Interviewer: What chemical problem does this site pose?

Designer: The target, a bacterial addiction module antidote protein of the HigA family, presents aromatic and aliphatic side chains among polar and charged ones. A minibinder has to cover the oily surface while satisfying the groups that prefer water. All structures here, and all verdicts on whether binding rises, falls or holds, are computed rather than measured.

Interviewer: The target sequence is: MVTAHALAIDLRVPAPRINDIVRERRSITPDTALRLARYFGTTPQFWLNLQSSFDLRKAEREVGDKVAKEVRPMSRAA

The 87-residue starting binder is: SERRRRAEEIIREMEEVLDEMAELAAELQRGGRGRREKLRRLRRALRRFYRLADELEELMRDPEIAEEFGEYYDNLRDFIEDWREFR

Modelled complex:
């Protein structure tokens, strides 16, 4: 007989859906940022900035050249 | 120069440490095994980031370093200033 504990252990093995395995990753939420900030003595903003900085650097590596090729900067003529 | 090379290394390491912290925070949010170990790793990474920040700020006192690496320093400033607040 499978116990509730054994089922909980099986369900706690990360069971990333195909999306999680391929590319998806959950962003740091404000709730997590508040918890980490209290634990480590930082601001909550530190942790939210961490997520955005990571995402931006990843995007620059993956699509930066394509964006530079495809998007023309706005004219400054006035 | 040796200071220029060191500043470049520090910035690269600080960015790598920020990435490591982002991954650990996301893992902690998802839950699972090893919560205490991930918290210990996160604490160590935070201390390393701040030690690197101290060294970088010392190097930035050199005007040539400040001019060359100013943009990179600006990208890290929010994180460095948070450390100063809690020191």
């Amino acid at each position: 007989m499978v116990t509730a504990h054994a089922l909980a252990i099986d369900l706690r093995v990360p069971a990333p859906r195909i999306n999680d395995i391929v590319r998806e990753r959950r962003s740091i939420t404000p709730d997590t940022a508040l918890r980490l900030a209290r634990y480590f003595g930082t601001t909550p903003q530190f942790w939210l900035n961490l997520q955005s900085s990571f995402d931006l650097r990843k995007a620059e590596r993956e699509v930066g050249d394509k964006v530079a090729k495809e998007v023309r900067p706005m004219s400054r003529a006035a | 120069s040796e200071r220029r090379r060191r500043a470049e290394e520090i910035i690269r390491e600080m960015e790598e440490v920020l990435d490591e912290m982002a991954e650990l925070a996301a893992e902690l949010q998802r839950g699972g095994r090893g919560r205490r170990e991930k918290l210990r790793r996160l604490r160590r990474a935070l201390r390393r980031f701040y030690r690197l920040a101290d060294e970088l700020e010392e190097l930035m006192r050199d005007p040539e370093i400040a001019e060359e690496f100013g943009e990179y320093y600006d990208n890290l400033r929010d994180f460095i200033e948070d450390w100063r607040e809690f020191r």

Each mutant is built on, and compared with, the best design so far. How does D19E/R30L/D82E fare?

Designer: It is predicted to bind worse. Binder E19 keeps the salt bridge to target R57 but leaves F54. Binder E82 still hydrogen-bonds to target T43, though no longer to its backbone, and position 30 hardly engages either way. The longer acids may fit less neatly.

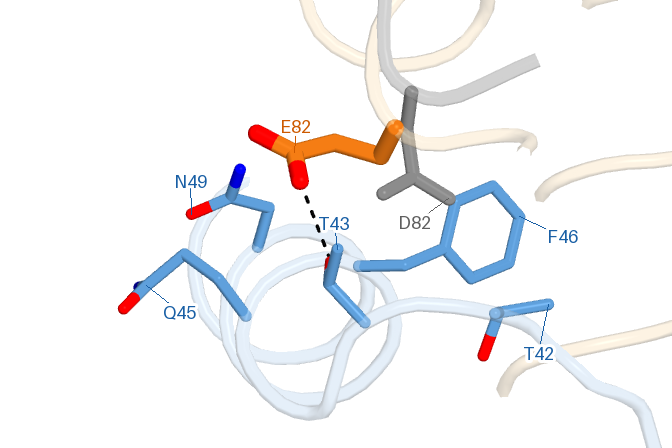
D82E near target T43, Q45 and F46, with the old side chain gray, the new one orange and target residues blue. These views use one predicted model apiece and draw its polar contacts as dashes; a bond that most other predictions lack is treated as absent in the text.

Interviewer: What about L18V/Q29E?

Designer: This mutant is also predicted to bind worse, and has no reliable pose. In the start, binder L18 rests on target L50, while binder Q29 hydrogen-bonds to target S27, T29 and T32. Shortening the leucine or removing the amide's donor group could each be costly.

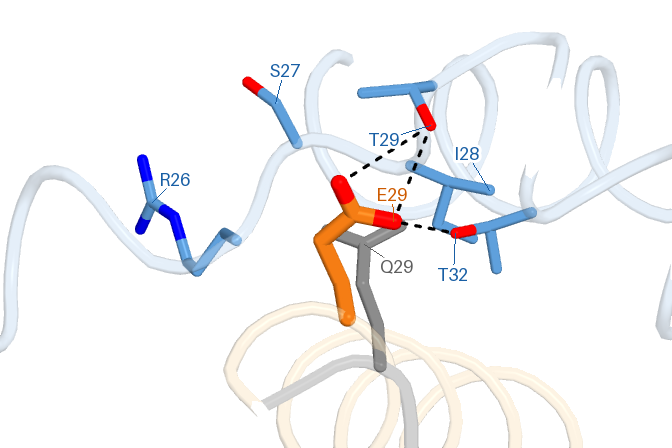
Q29E beside target S27, T29 and T32.

Interviewer: And R43H/L46T/F79Y?

Designer: It is predicted to bind far worse, with no trustworthy placement. The original side chains cover target F40, F46 and L50, and binder R43 hydrogen-bonds to target Y39. Adding hydroxyls to this oily region may be the trouble, but the edits cannot be separated.

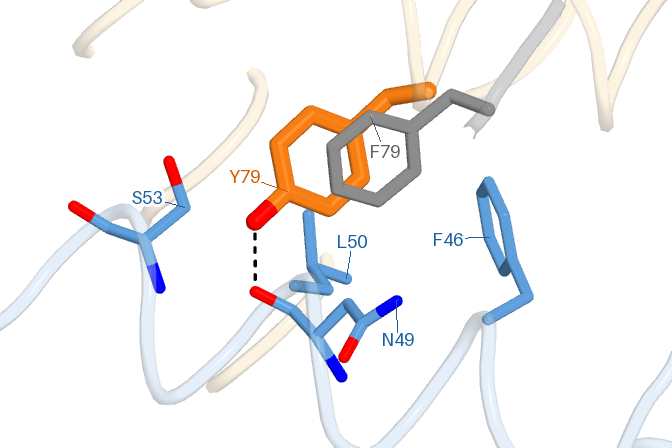
F79Y near target F46, N49 and L50.

Interviewer: What happens with L18I/A22V/A26R?

Designer: The mutant is predicted to bind better and becomes the best design so far. Binder I18 stays on target L50, and the bulkier V22 on L50 and F54. Where alanine scarcely reached the target, binder R26 lies against F54, hydrogen-bonds to Q51 and the backbone of the target's own R26, and forms a salt bridge with D55. That network plausibly outweighs contacts lost at binder M21 and D82, though all three edits share the credit.

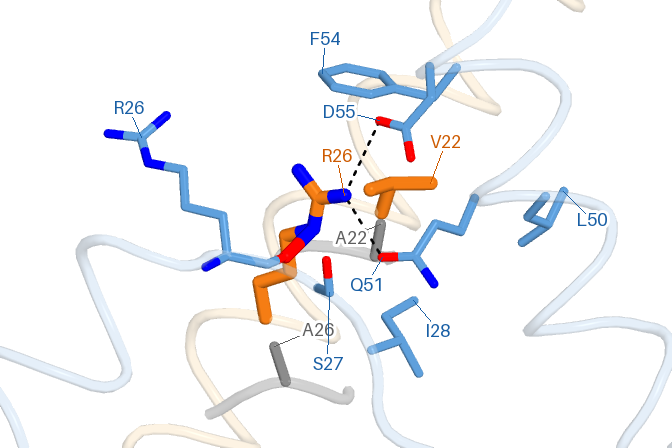
A26R and A22V among target L50, Q51, F54 and D55.

Interviewer: How about R26I/Q29E?

Designer: That is predicted to bind worse. Binder I26 touches target R26 and S27 but cannot make the arginine's polar bonds. Binder E29 holds target T29 and T32 yet loses the S27 backbone, probably because a carboxylate cannot donate a hydrogen bond.

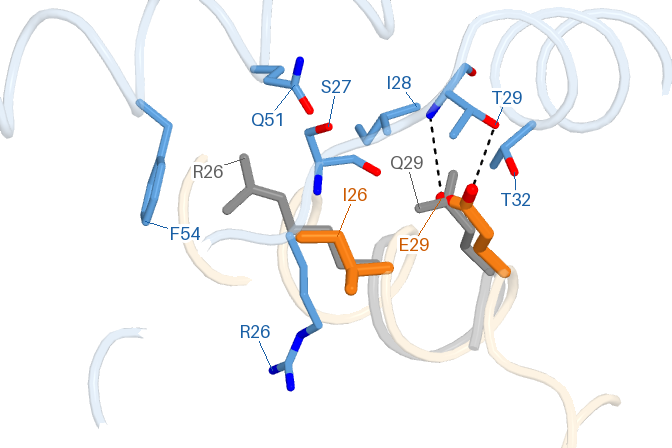
Q29E and R26I near target S27, T29, T32 and Q51.

Interviewer: What does Y50F/F79I/W83N do?

Designer: It is predicted to bind better, so these edits are kept. Binder F50 meets target F46, where tyrosine had no lasting contact, and binder I79 adds F46 to its contacts with N49 and L50. Binder N83 retains tryptophan's contact with target F46, reaches T42, and hydrogen-bonds to the side chain and backbone of T43. The set seems to pair oily cover with a polar edge.

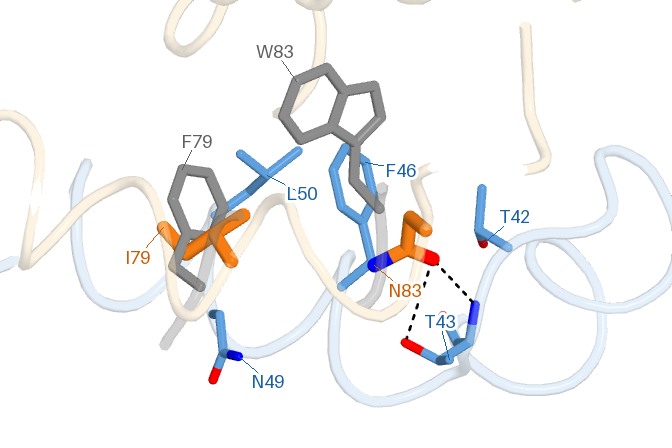
W83N and F79I around target T43, F46 and L50.

Interviewer: And E15F/L46M?

Designer: This pair is predicted to bind better and joins the best design so far. Binder F15 lies against target R57 as glutamate did, perhaps offering the arginine a broader face. Binder M46 keeps target F40 and W47 but leaves F46, while the backbone of binder D78 gains a hydrogen bond to target N49. The contacts only partly explain the gain.

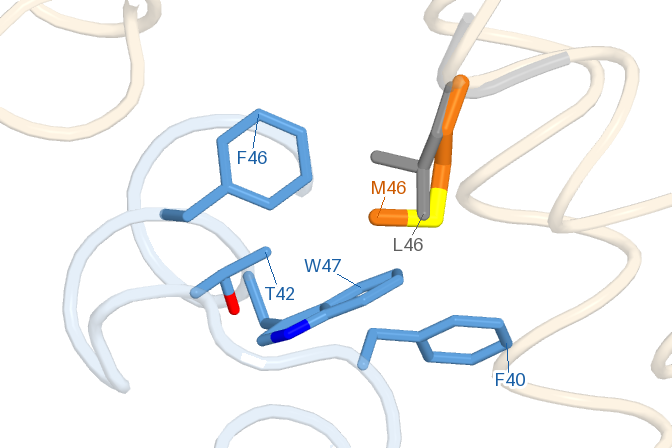
L46M near target F40, F46 and W47, with the old binder overlaid on the new pose.

Interviewer: What comes of I18V/F49W?

Designer: The mutant is predicted to bind worse. Binder V18 still meets target L50, with less side chain to offer, and binder W49 only grazes target F46, like the phenylalanine before it. Binder D78 loses its bond to target N49 and I79 leaves target L50, suggesting looser packing.

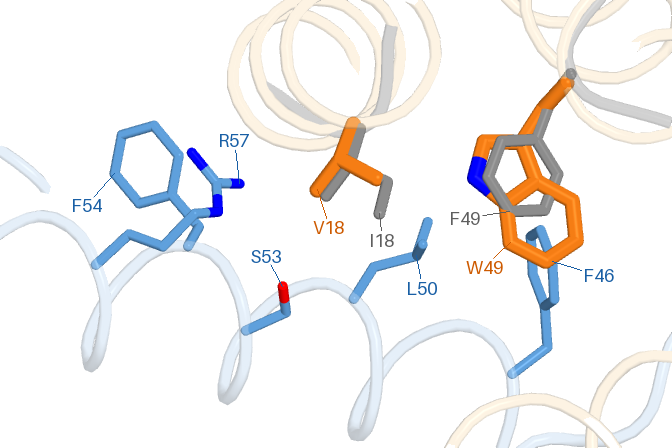
I18V and F49W near target F46, L50 and F54.

Interviewer: Take F15E/I18V/N83W.

Designer: Together they are predicted to bind far worse. Binder positions 15 and 18 keep their partners, target R57 and L50, with smaller side chains. Binder W83 gives up asparagine's hydrogen bonds to target T43 and only skims F46. That is the most visible loss, though not necessarily the whole cause.

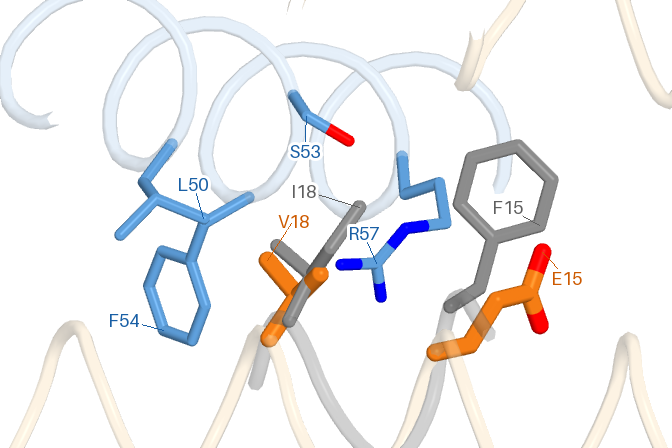
I18V and F15E beside target L50 and R57.

Interviewer: How does R43M/M46L/N83L compare?

Designer: It is predicted to bind worse. Binder M43 stays on target F40, and binder L46 trades target W47 for F46. Binder L83 touches target F46, but its hydrocarbon side chain cannot replace the bonds to T43, which again points toward that polar edge.

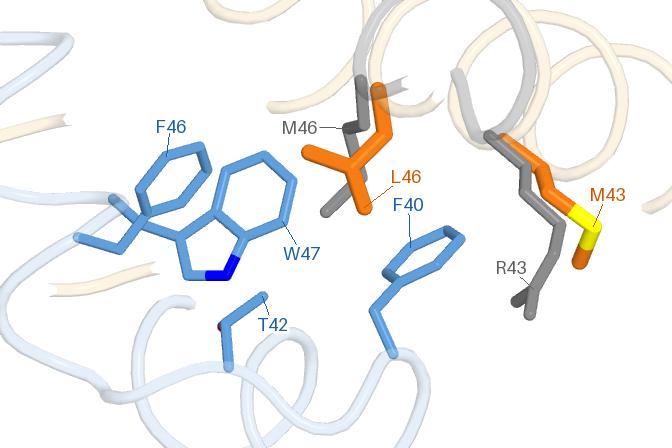
M46L and R43M near target F40, F46 and W47.

Interviewer: What about V22K/L42F/F86S?

Designer: This one is predicted to bind far worse, and no dependable pose emerges. Binder V22 had nestled against target L50 and F54, L42 against F40 and W47, and F86 against F40. Burying a charge, crowding the interface or removing a ring could each be responsible.

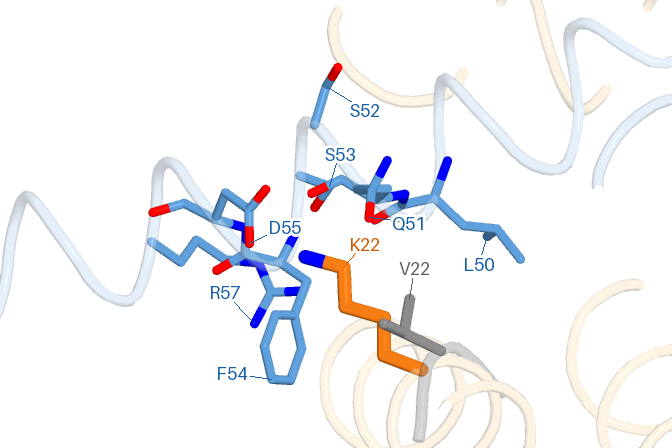
V22K near target L50 and F54, with the mutant overlaid on the earlier design's pose.

Interviewer: And D19F/L39K/R43F?

Designer: The combination is predicted to bind worse. Binder F19 keeps target F54 and reaches V13, but forfeits the salt bridge to R57. Binder K39 holds target Y39 while losing F40, which binder F43 still touches. The added rings apparently do not make up for those losses.

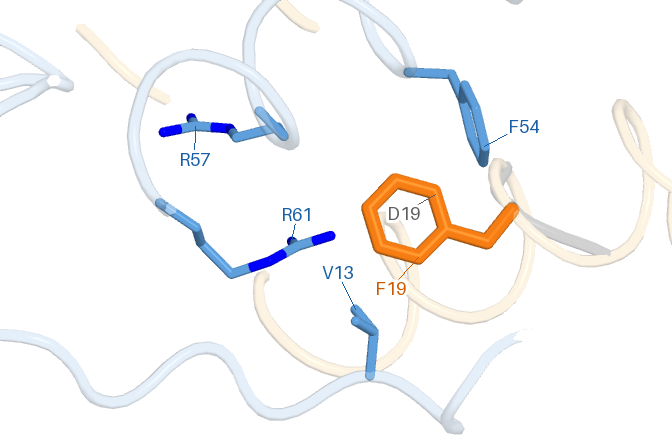
D19F among target V13, F54 and R57, with the old binder overlaid on the new pose.

Interviewer: What is the verdict on M21Q/E23R?

Designer: It is predicted to bind about the same, and is not adopted. Binder Q21 keeps methionine's contact with target L50 but drops F46. Position 23 only brushes target F54 with either charge, which may be why the reversal is tolerated.

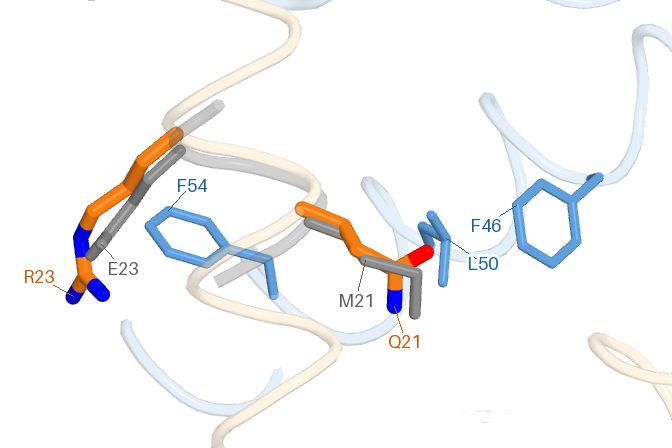
M21Q and E23R near target F46, L50 and F54.

Interviewer: How does R26L/Q29E/D82E turn out?

Designer: It is predicted to bind worse. Binder L26 leans on target R26, S27 and I28, abandoning Q51 and D55, and binder E29 again misses the target S27 backbone. Binder E82 gains a hydrogen bond to target T43, but N83 loses its bond to that side chain, so this looks like a mere exchange.

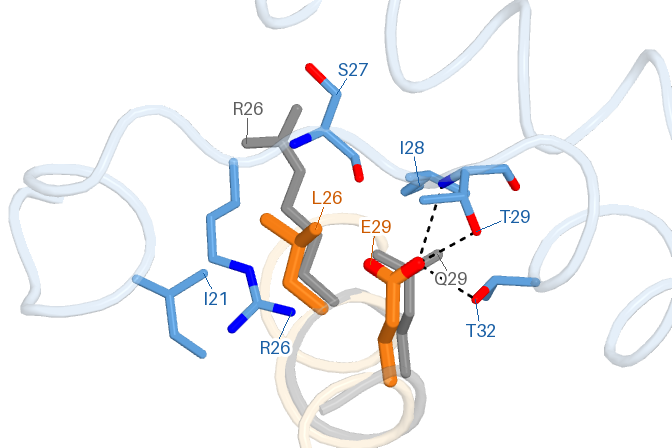
Q29E and R26L near target R26, S27 and T29, with the old binder overlaid on the new pose.

Interviewer: What about D19P/R26H?

Designer: The pair is predicted to bind worse. Binder H26 preserves the hydrogen bonds to target Q51 and the target R26 backbone, but not the D55 salt bridge or the F54 contact. Binder P19 stays on target F54, loses the R57 salt bridge and may strain its helix. Hydrogen bonds alone seem insufficient here.

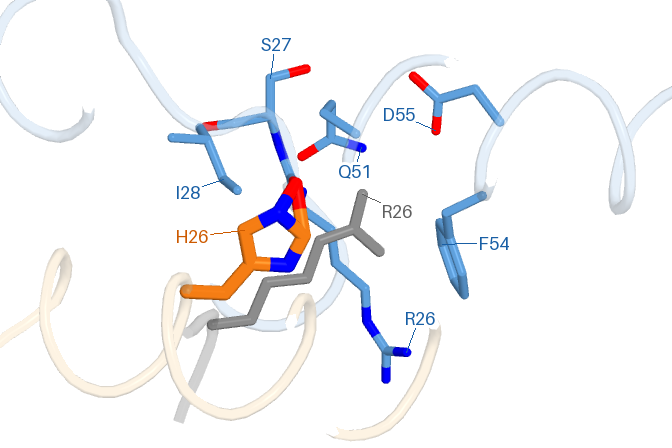
R26H near target Q51, F54 and D55.

Interviewer: And F15Y/I18V/F49L?

Designer: This mutant is predicted to bind worse, for no obvious reason in the contacts. Binder Y15 and V18 keep target R57 and L50, binder L49 settles onto target F46, and M21 replaces A25 against target W47. Every mutant with valine at 18 has fallen behind, although always alongside other edits.

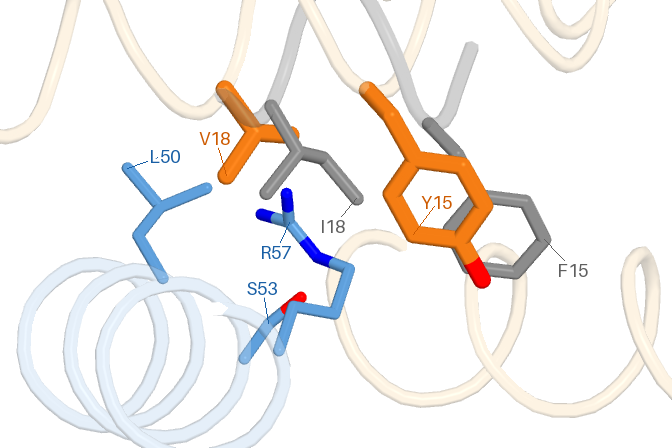
I18V and F15Y beside target L50 and R57.

Interviewer: What happens with D19E/F49L/N83R?

Designer: It is predicted to bind worse. Binder E19 switches its salt bridge from target R57 to R61, and binder L49 again meets target F46. Binder R83 finds no stable partner. Although binder D82 takes over the bonds to target T43, D78 lets go of N49 and F86 of F40, so the rescue appears incomplete.

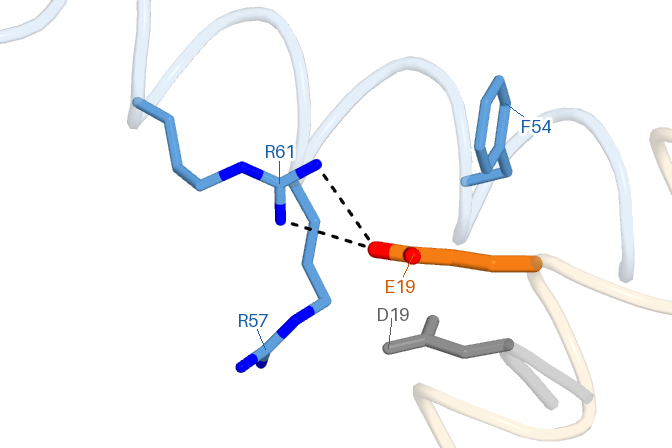
D19E near target F54, R57 and R61.

Interviewer: How about M21W/D78E?

Designer: That is predicted to bind far worse, without a credible pose. Binder M21 had fitted against target F46 and L50, where a rigid tryptophan may be too large. Binder D78 had bonded to target N49 through its backbone, which glutamate shares, so I suspect the tryptophan more.

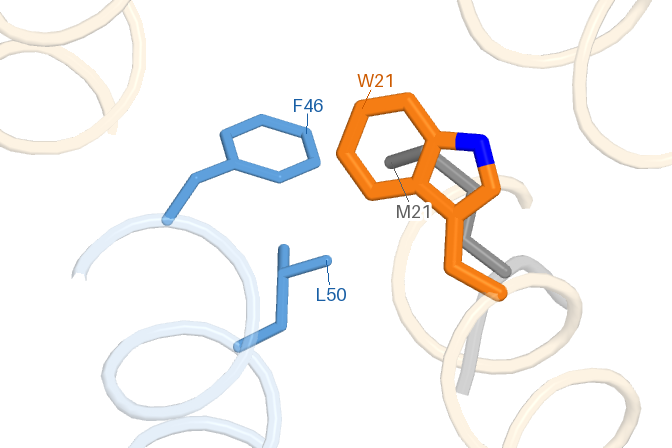
M21W against target F46 and L50.

Interviewer: And E23M/I79K?

Designer: The mutant is predicted to bind about as well, and is not carried forward. Binder position 23 remains at the fringe of target F54. Binder K79 touches target F46, N49 and L50 just as isoleucine does, presumably using its hydrocarbon stem while its charge stays in water.

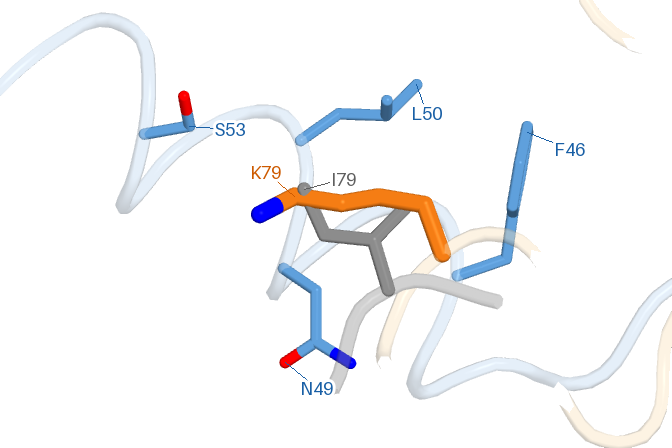
I79K near target F46, N49 and L50.

Interviewer: Which design comes out best overall?

Designer: The one carrying E15F/L18I/A22V/A26R/L46M/Y50F/F79I/W83N. It is predicted to bind far better than the start, with a confidently modelled interface.

Its sequence is: SERRRRAEEIIREMFEVIDEMVELARELQRGGRGRREKLRRLRRAMRRFFRLADELEELMRDPEIAEEFGEYYDNLRDIIEDNREFR

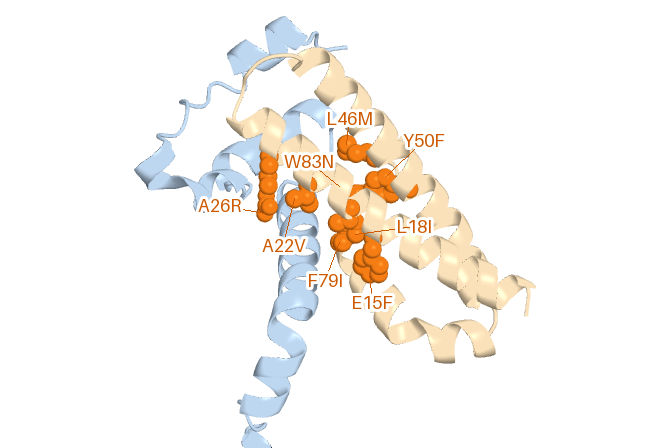
The final complex, with the target pale blue, the binder pale orange and side chains that differ from the start as orange spheres.

Interviewer: So what does this target want from a binder?

Designer: The predictions favor close hydrophobic cover: binder I18 and V22 on the target's L50 and F54 patch, binder L39, L42, M46 and F86 around target F40, and binder F50 and I79 on target F46. Around that core they favor specific polar partners: binder D19 for target R57, arginine at 26 for target Q51 and D55, glutamine at 29 for target S27, T29 and T32, and asparagine at 83 for target T43. Phenylalanine at 15, against target R57, belongs to the favored set too.

Binder position 23 appears permissive, 21 tolerates glutamine and 79 tolerates lysine. Since the edits come in groups, individual blame is uncertain, but the predictions argue against valine at 18, glutamate at 29, tryptophan at 21, lysine at 22, and giving up the polar partners at 19, 26 or 83.